Scientist: A methionine sits on a helix of our target, D,D-heptose 1,7-bisphosphate phosphatase from Bacillales, facing the tail end of a 63-residue minibinder.

The target sequence is: MNVAFFDRDGTIIEDYEDHEWARVKKPVFMDGAIETLDHIQKQGYTVIIITNQYLINEGYISYEQYETINSSMLHVLKEHNISIQEVFYCPHRRDEGCRCIKPNVGMIEQALMNYPEIRLDHSFIVGDSKVDVDLATKLGIRGYGIRVTNEQPNVTLIDTISDLQFVINKNDK

The starting binder is: MSERERKIAEVRQEMREARESYRKSMAGEPFSDLFNSPEQIREAFETVMDILSRVLAKLEAMQ

Structure prediction before any mutation:
């Protein structure tokens, strides 16, 4: 199983300031996100979402508010024949010292617990935050940073999510 | 074979593949464009092996 690990906020759907999230009623897809996810799965990747949701334990939103947005996003993706294998989220505050908040590896560990057939060396991570590309570097796998880089050779700087359609072309790598 | 036993076998296979990939990288094959140095190759290998070891331990502890 070759995996495309996607960040959610600022990558698949719009991001907001922490205090604004409580007013968000539905997901707003990033321009080109659905088409790119369709391309990625057609290249033979399984899509897994890994998302930091410190908003929950920091008290900006409830779990139910998170679940509402997440379920609505998955419903829209299913309507477009986009299959998300699983969504892993970290609800912990940024100061809790948890093992799951990116760039810590705990959500990757959880994914491997459920899907030990994942081939990390044939997988990649994409996100719009430094924590996403730093996680890729820790794992020694390809990282794609949307307007972000850590200046490491495993990280490709891209301008928009749609750029993945030009750099991800084969499942055999 | 149970699902747990199958998952344990998959983790053990991934650990073998990680060791082989590391051995090839250190045996003088060109560094991939993914790494700056042998130290970064070793650190990534150790990180992946730590993850797989934790997953294996959790699977082995299940009944």
């Amino acid at each position: 199983m070759n995996v495309a690990f996607f960040d959610r906020d600022g990558t698949i759907i719009e991001d907001y300031e922490d205090h604004e999230w409580a007013r968000v009623k539905k997901p707003v897809f990033m321009d080109g996100a659905i088409e790119t996810l369709d391309h990625i799965q057609k290249q033979g990747y399984t899509v897994i979402i890994i998302t930091n949701q410190y908003l929950i334990n920091e008290g900006y939103i409830s779990y139910e508010q998170y679940e509402t947005i997440n379920s609505s996003m998955l419903h829209v993706l299913k309507e477009h024949n986009i299959s998300i294998q699983e969504v892993f989220y970290c609800p912990h505050r940024r100061d809790e010292g948890c093992r799951c908040i990116k760039p810590n590896v705990g959500m990757i560990e959880q994914a491997l617990m459920n899907y030990p057939e994942i081939r990390l060396d044939h997988s990649f991570i994409v996100g719009d935050s430094k924590v996403d590309v730093d996680l890729a570097t820790k794992l020694g796998i390809r990282g794609y940073g949307i307007r972000v880089t850590n200046e490491q050779p495993n990280v490709t700087l891209i301008d928009t999510i749609s750029d993945l359609q030009f750099v991800i072309n084969k499942n055999d790598k | 074979m149970s699902e747990r036993e199958r998952k344990i076998a998959e983790v053990r296979q991934e650990m073998r593949e990680a060791r082989e990939s590391y051995r090839k990288s250190m045996a003088g094959e060109p560094f991939s464009d993914l790494f700056n140095s042998p130290e970064q190759i070793r650190e990534a290998f150790e990180t992946v092996m730590d993850i797989l070891s934790r997953v294996l331990a959790k699977l082995e502890a299940m009944q």

How do they meet?

Colleague: The binder has two helices joined by a loop. Its second helix lies along the target's Val105, Glu109, Leu112 and that methionine, Met113. Its first helix meets target Pro116, and its loop reaches target Pro153. Every structure and outcome here is predicted, and none is measured.

Scientist: With that design as the baseline, what do E17L, R54P and K58A do?

Colleague: Computed binding goes down sharply. In the baseline's second helix, Arg54 rests against target Arg99 and Glu109, and Lys58 forms a salt bridge with that glutamate. Binder Glu17, in the first helix, only grazes target Arg119. The variant cannot be placed reliably. Proline may disrupt the helix, but the substitutions cannot be judged separately.

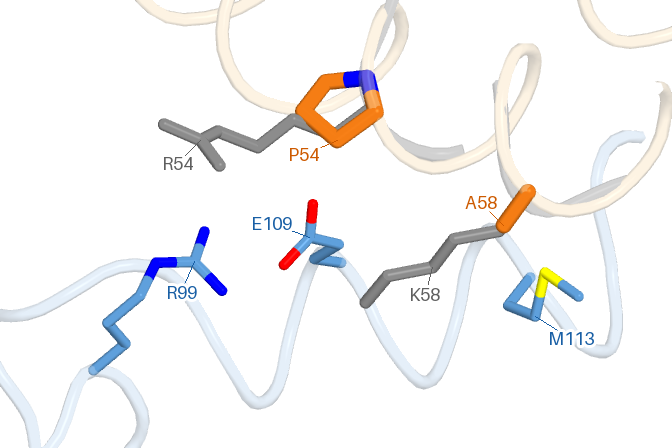
R54P and K58A overlaid on the baseline pose near target Arg99, Glu109 and Met113, with old side chains gray, new ones orange and target residues blue. These views use one predicted model apiece and draw its polar contacts as dashes; the discussion ignores those that don't recur across predictions.

Scientist: What about K7W, A44E and V48A?

Colleague: That ranks far worse. Binder Lys7 originally hydrogen-bonds to the backbone of target Asn114. On the binder's second helix, Ala44 sits beside target Lys138 to Gly140, and Val48 meets target Leu120. No dependable pose emerges, though adding charge and trimming a hydrophobic side chain could both spoil this face.

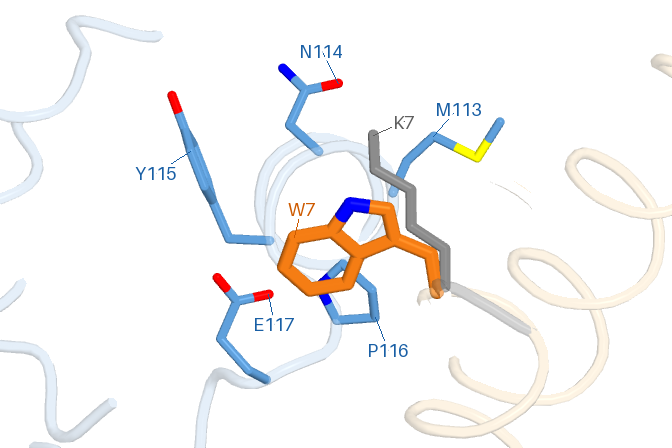
K7W overlaid on the baseline pose, beside target Met113 through Glu117.

Scientist: And F35G with N36L, in the loop?

Colleague: A large predicted gain, and this becomes the baseline. Binder Phe35 lies against target Gly140, whereas glycine just brushes target Pro153. At binder position 36, leucine gives up a hydrogen bond to target Gln152, keeps contact with Pro153 and adds Asn154. Leucine plausibly suits the nonpolar proline ring, and glycine may let the loop settle, but neither is tested alone.

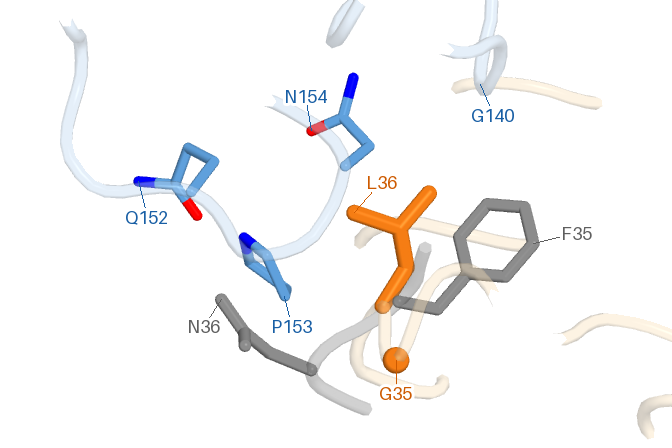
N36L and F35G with target Gly140, Gln152, Pro153 and Asn154.

Scientist: How does the trial with V11A and R54V fare?

Colleague: Predicted binding is greatly reduced. Binder Val11 has only a glancing contact with target Pro116, while binder Arg54 leans on target Arg99 and Glu109. Valine removes a positive charge near Arg99, but is shorter and less favorable in helices. With no reliable pose, the cause stays uncertain.

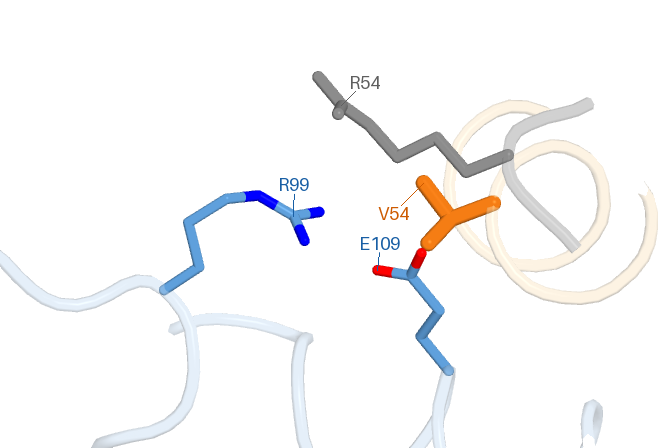
R54V overlaid on the baseline pose, near target Arg99 and Glu109.

Scientist: What happens with E43D and I51S, in the second helix?

Colleague: Computed binding goes down. Binder position 43 loses a faint contact with target Lys138. Binder Ile51 covers target Val105 and Glu109, whereas serine meets target Leu139 in a different pose. A small polar side chain probably cannot fill isoleucine's hydrophobic seat.

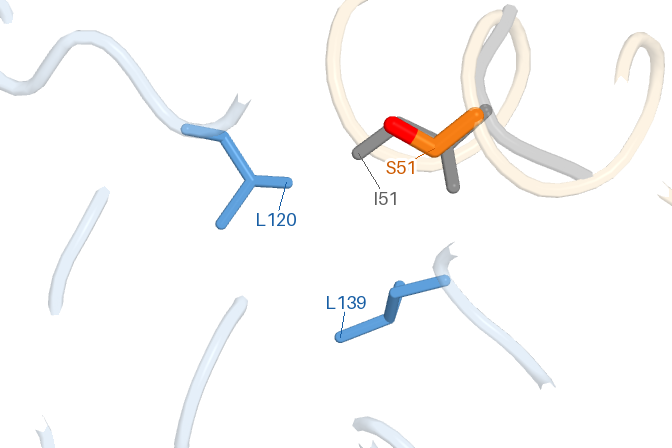
I51S with the old binder overlaid on the new pose, near target Leu120 and Leu139.

Scientist: And E17A with L59K?

Colleague: A large predicted loss. In this baseline, binder Glu17 forms a salt bridge with target Arg119, which alanine cannot keep. Binder Lys59 retains leucine's contact with target Met113 and adds a hydrogen bond to its backbone. Meanwhile, binder Glu10 trades packing against target Glu117 for a close approach of their negative charges. Poorer electrostatics may outweigh the new bond.

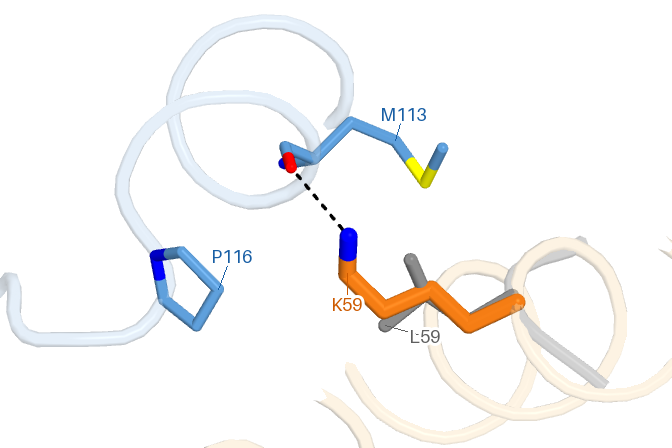
L59K with target Met113 and Pro116.

Scientist: What do two tyrosines, V11Y and A44Y, do?

Colleague: The variant ranks far worse. Binder Val11 skims target Pro116, and binder Ala44 skims target Thr137 to Gly140. Light contact need not mean spare room, so the rings may crowd the interface, although there is no trustworthy pose to confirm it.

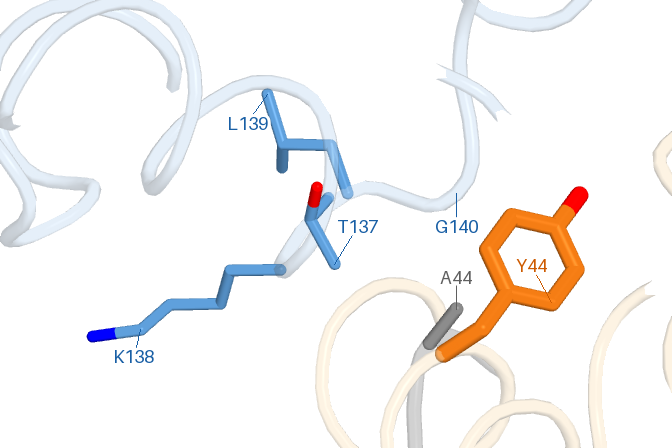
A44Y with target Thr137, Lys138, Leu139 and Gly140.

Scientist: How about V55Q and K58Y?

Colleague: Predicted binding is reduced. Binder Val55 touches target Glu109, Leu112 and Met113. Glutamine leaves Glu109 but hydrogen-bonds to the Leu112 backbone. Binder Tyr58 stays on Met113, while the salt bridge to Glu109 passes to binder Arg54. Binder Leu59 also comes off Met113, so the polar gains may not repay the lost packing.

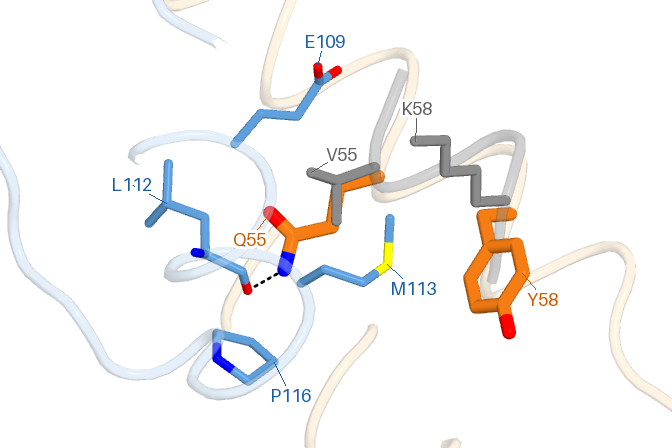
V55Q and K58Y with target Glu109, Leu112, Met113 and Pro116.

Scientist: And G35S with E43Y?

Colleague: That is a predicted loss. Binder Ser35 grazes target Pro153 as glycine does, binder Tyr43 makes fuller contact with target Lys138, and binder Lys7 gains a hydrogen bond to the target's Asn114 backbone. However, the binder's Glu17, Leu36 and Val48 lose their respective interactions with target Arg119, Pro153 and Leu120. Those scattered losses seem to matter more.

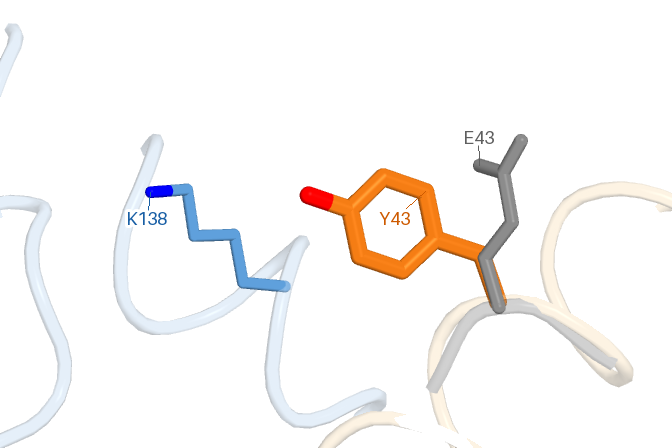
E43Y with target Lys138.

Scientist: What comes of D33W, I51F and R54Y?

Colleague: Computed binding goes down steeply. Binder Asp33, in the loop, has no stable partner, while binder Ile51 and Arg54 both lie against target Glu109 and nearby residues. Aromatic rings may be too bulky there, but the variant has no reliable placement to inspect.

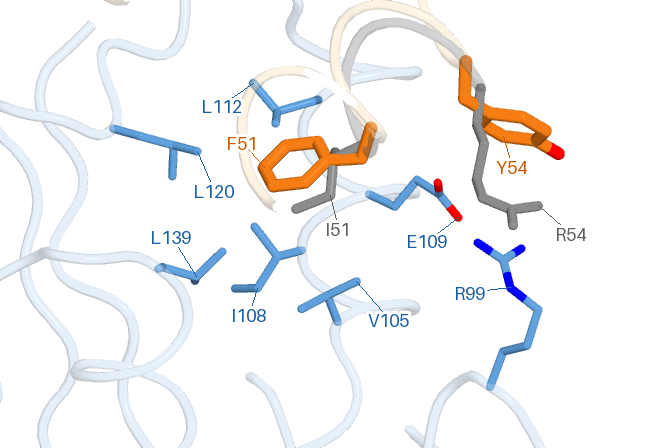
I51F and R54Y with target residues including Arg99, Val105, Glu109 and Leu112.

Scientist: What about S25A, F31E and S32I?

Colleague: Predicted binding is improved, and all three enter the baseline. None of the original residues holds a steady target contact, nor does the new Ala25 in the first helix. In the binder's loop, Ile32 now rests on target His122, while Glu31 approaches the like-charged target Asp121. The added packing, or alanine's preference for helices, may outweigh that repulsion.

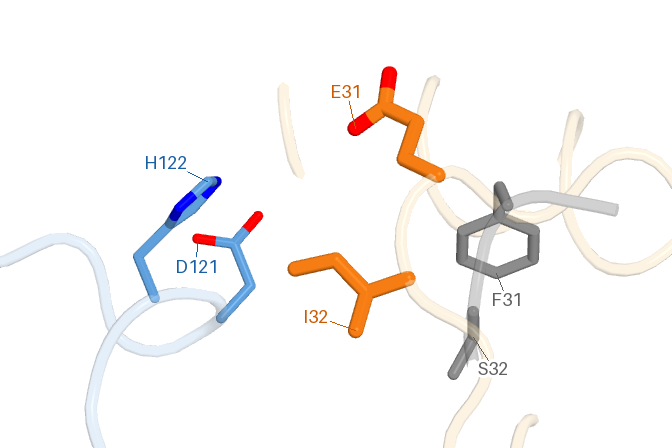
S32I and F31E with target Asp121 and His122.

Scientist: And I32V with L59E?

Colleague: It ranks worse. The shorter binder Val32 no longer holds target His122, and binder Glu59 scarcely reaches target Met113. Binder Val55 also leaves target Glu109. The lost packing apparently outweighs a new hydrogen bond from binder Ser21 to target Asp121 and a new contact between binder Leu52 and target Leu112.

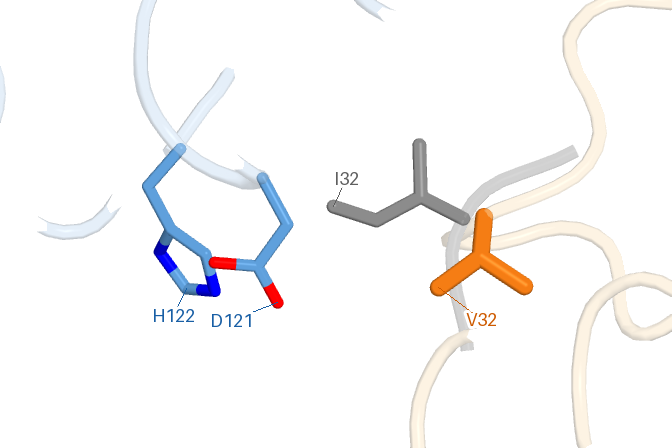
I32V with target Asp121 and His122.

Scientist: How do L36A and I51L fare?

Colleague: They bring a large predicted loss. Binder Leu36 spans target Gly140, Pro153 and Asn154, whereas alanine merely brushes Pro153. At binder position 51, leucine keeps target Glu109 but exchanges Val105 for Leu112, and binder Val48 moves from target Leu120 to Leu139. The reduced loop contact, the altered branching or both could be responsible.

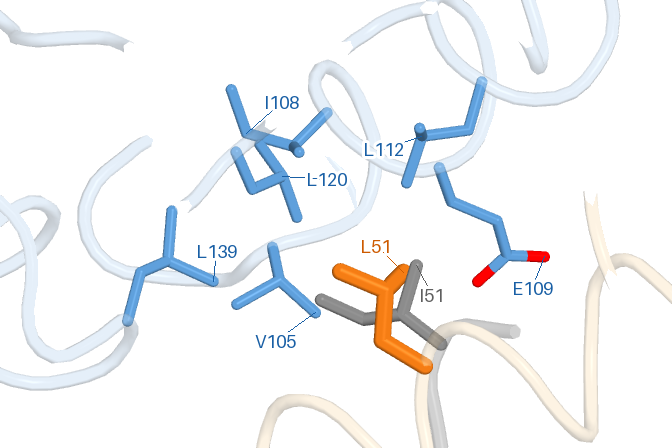
I51L with target Val105, Ile108, Glu109, Leu112, Leu120 and Leu139.

Scientist: What does pairing A44E with R54Y do?

Colleague: Predicted binding is much reduced. Binder Glu44 presses against target Leu139 and Gly140, which alanine only skims, and binder Tyr54 keeps arginine's neighbors. Binder Val48 loses target Leu120, and binder Lys58 loses its salt bridge. A larger, charged residue at position 44 may push the helix out of place.

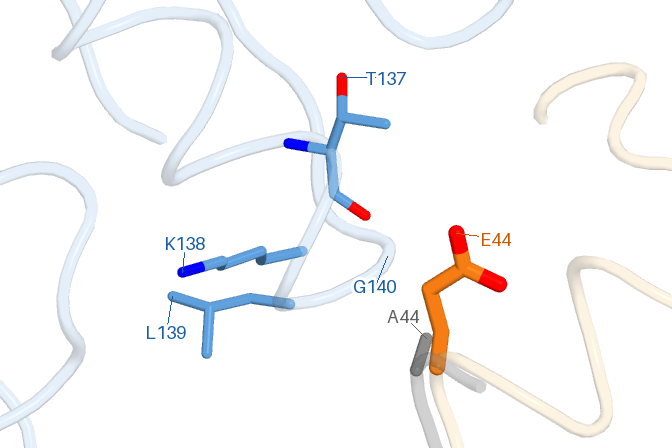
A44E with target Thr137 through Gly140.

Scientist: And E10H, T47F and R54V?

Colleague: Computed binding goes down. Binder His10 adds target Glu117 to its contact with Pro116, and binder Phe47 reaches beyond target Lys138 to Val105 and Leu139. But binder Val54 hardly meets target Glu109, binder Lys58 loses its salt bridge, and binder Val48 shifts from target Leu120 to Leu139. The extra contacts may come at the expense of the helix's fit.

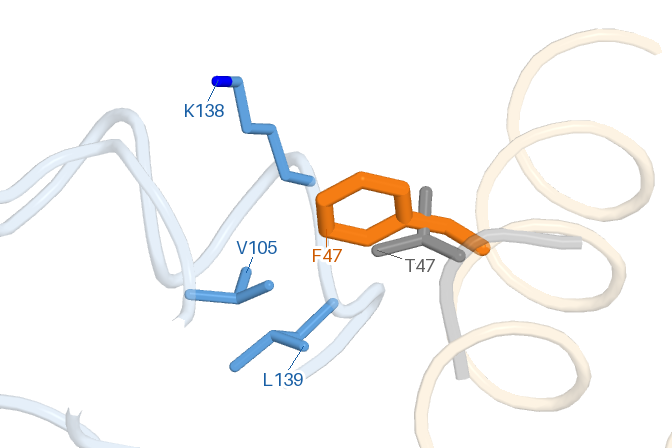
T47F with target Val105, Lys138 and Leu139.

Scientist: What about E14R and R54N?

Colleague: That ranks better and becomes the baseline. In the binder's first helix, Glu14 only brushes the target around Pro116, whereas arginine hydrogen-bonds to that proline's backbone. Binder Asn54 hydrogen-bonds to target Glu109 and removes the positive charge beside target Arg99. The binder's Leu34 and Leu52 gain contacts with target Arg142 and Leu112, respectively, although its Lys58 salt bridge goes. Either substitution could account for the gain.

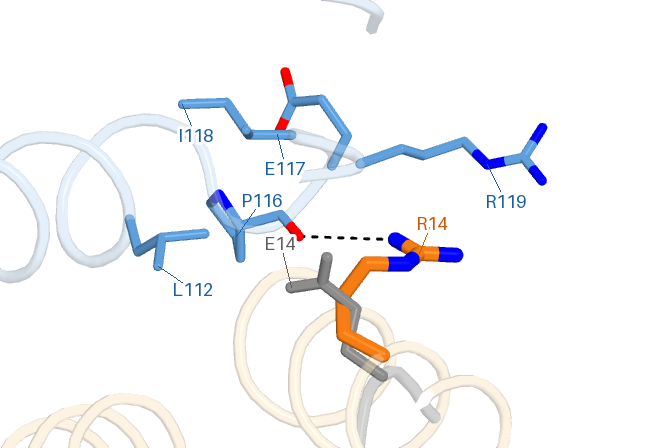
E14R with target Leu112 and Pro116 through Arg119.

Scientist: Which design is best overall?

Colleague: That last baseline, which ranks far better than the start. It carries E14R, S25A, F31E, S32I, F35G, N36L and R54N, and its interface is predicted with confidence.

Its sequence is: MSERERKIAEVRQRMREARESYRKAMAGEPEIDLGLSPEQIREAFETVMDILSNVLAKLEAMQ

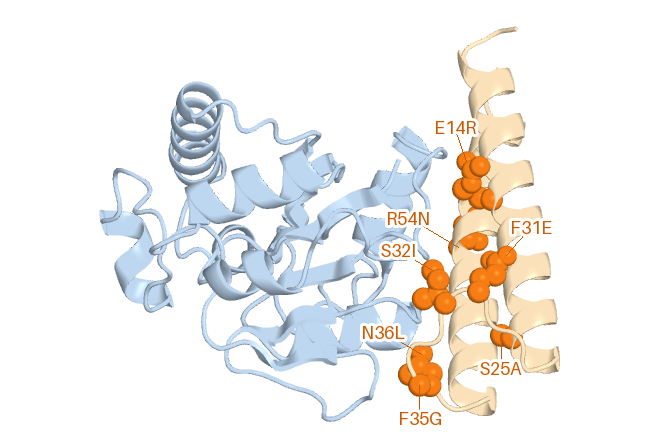
The final complex, with the target pale blue, the binder pale orange and side chains that differ from the start as orange spheres.

Scientist: So what does this target want from a binder?

Colleague: The predictions favor an aliphatic face on the binder's second helix: Val48 against target Leu120, Ile51 against target Val105, and Leu52, Val55 and Leu59 over target Leu112 and Met113. Losing the contact with Leu120 repeatedly accompanies a worse rank. In the binder's loop, they favor Gly35 with Leu36 by target Pro153, and Leu34 by target Arg142. Binder Ile32 also looks useful, though its contact with target His122 is not evident in the final model.

Around that packing, they favor hydrogen bonds, from binder Lys7 and Arg14 to the target backbone, from binder Gln40 to target Gln152, and from a neutral binder Asn54 to target Glu109. The binder's Lys58 salt bridge appears dispensable.

They disfavor bulk or charge at binder position 44, replacing Ile51, shortening Leu36, polar or charged residues at 55 and 59, and proline, valine or tyrosine at 54. Because every trial combines substitutions, each of these preferences remains an inference.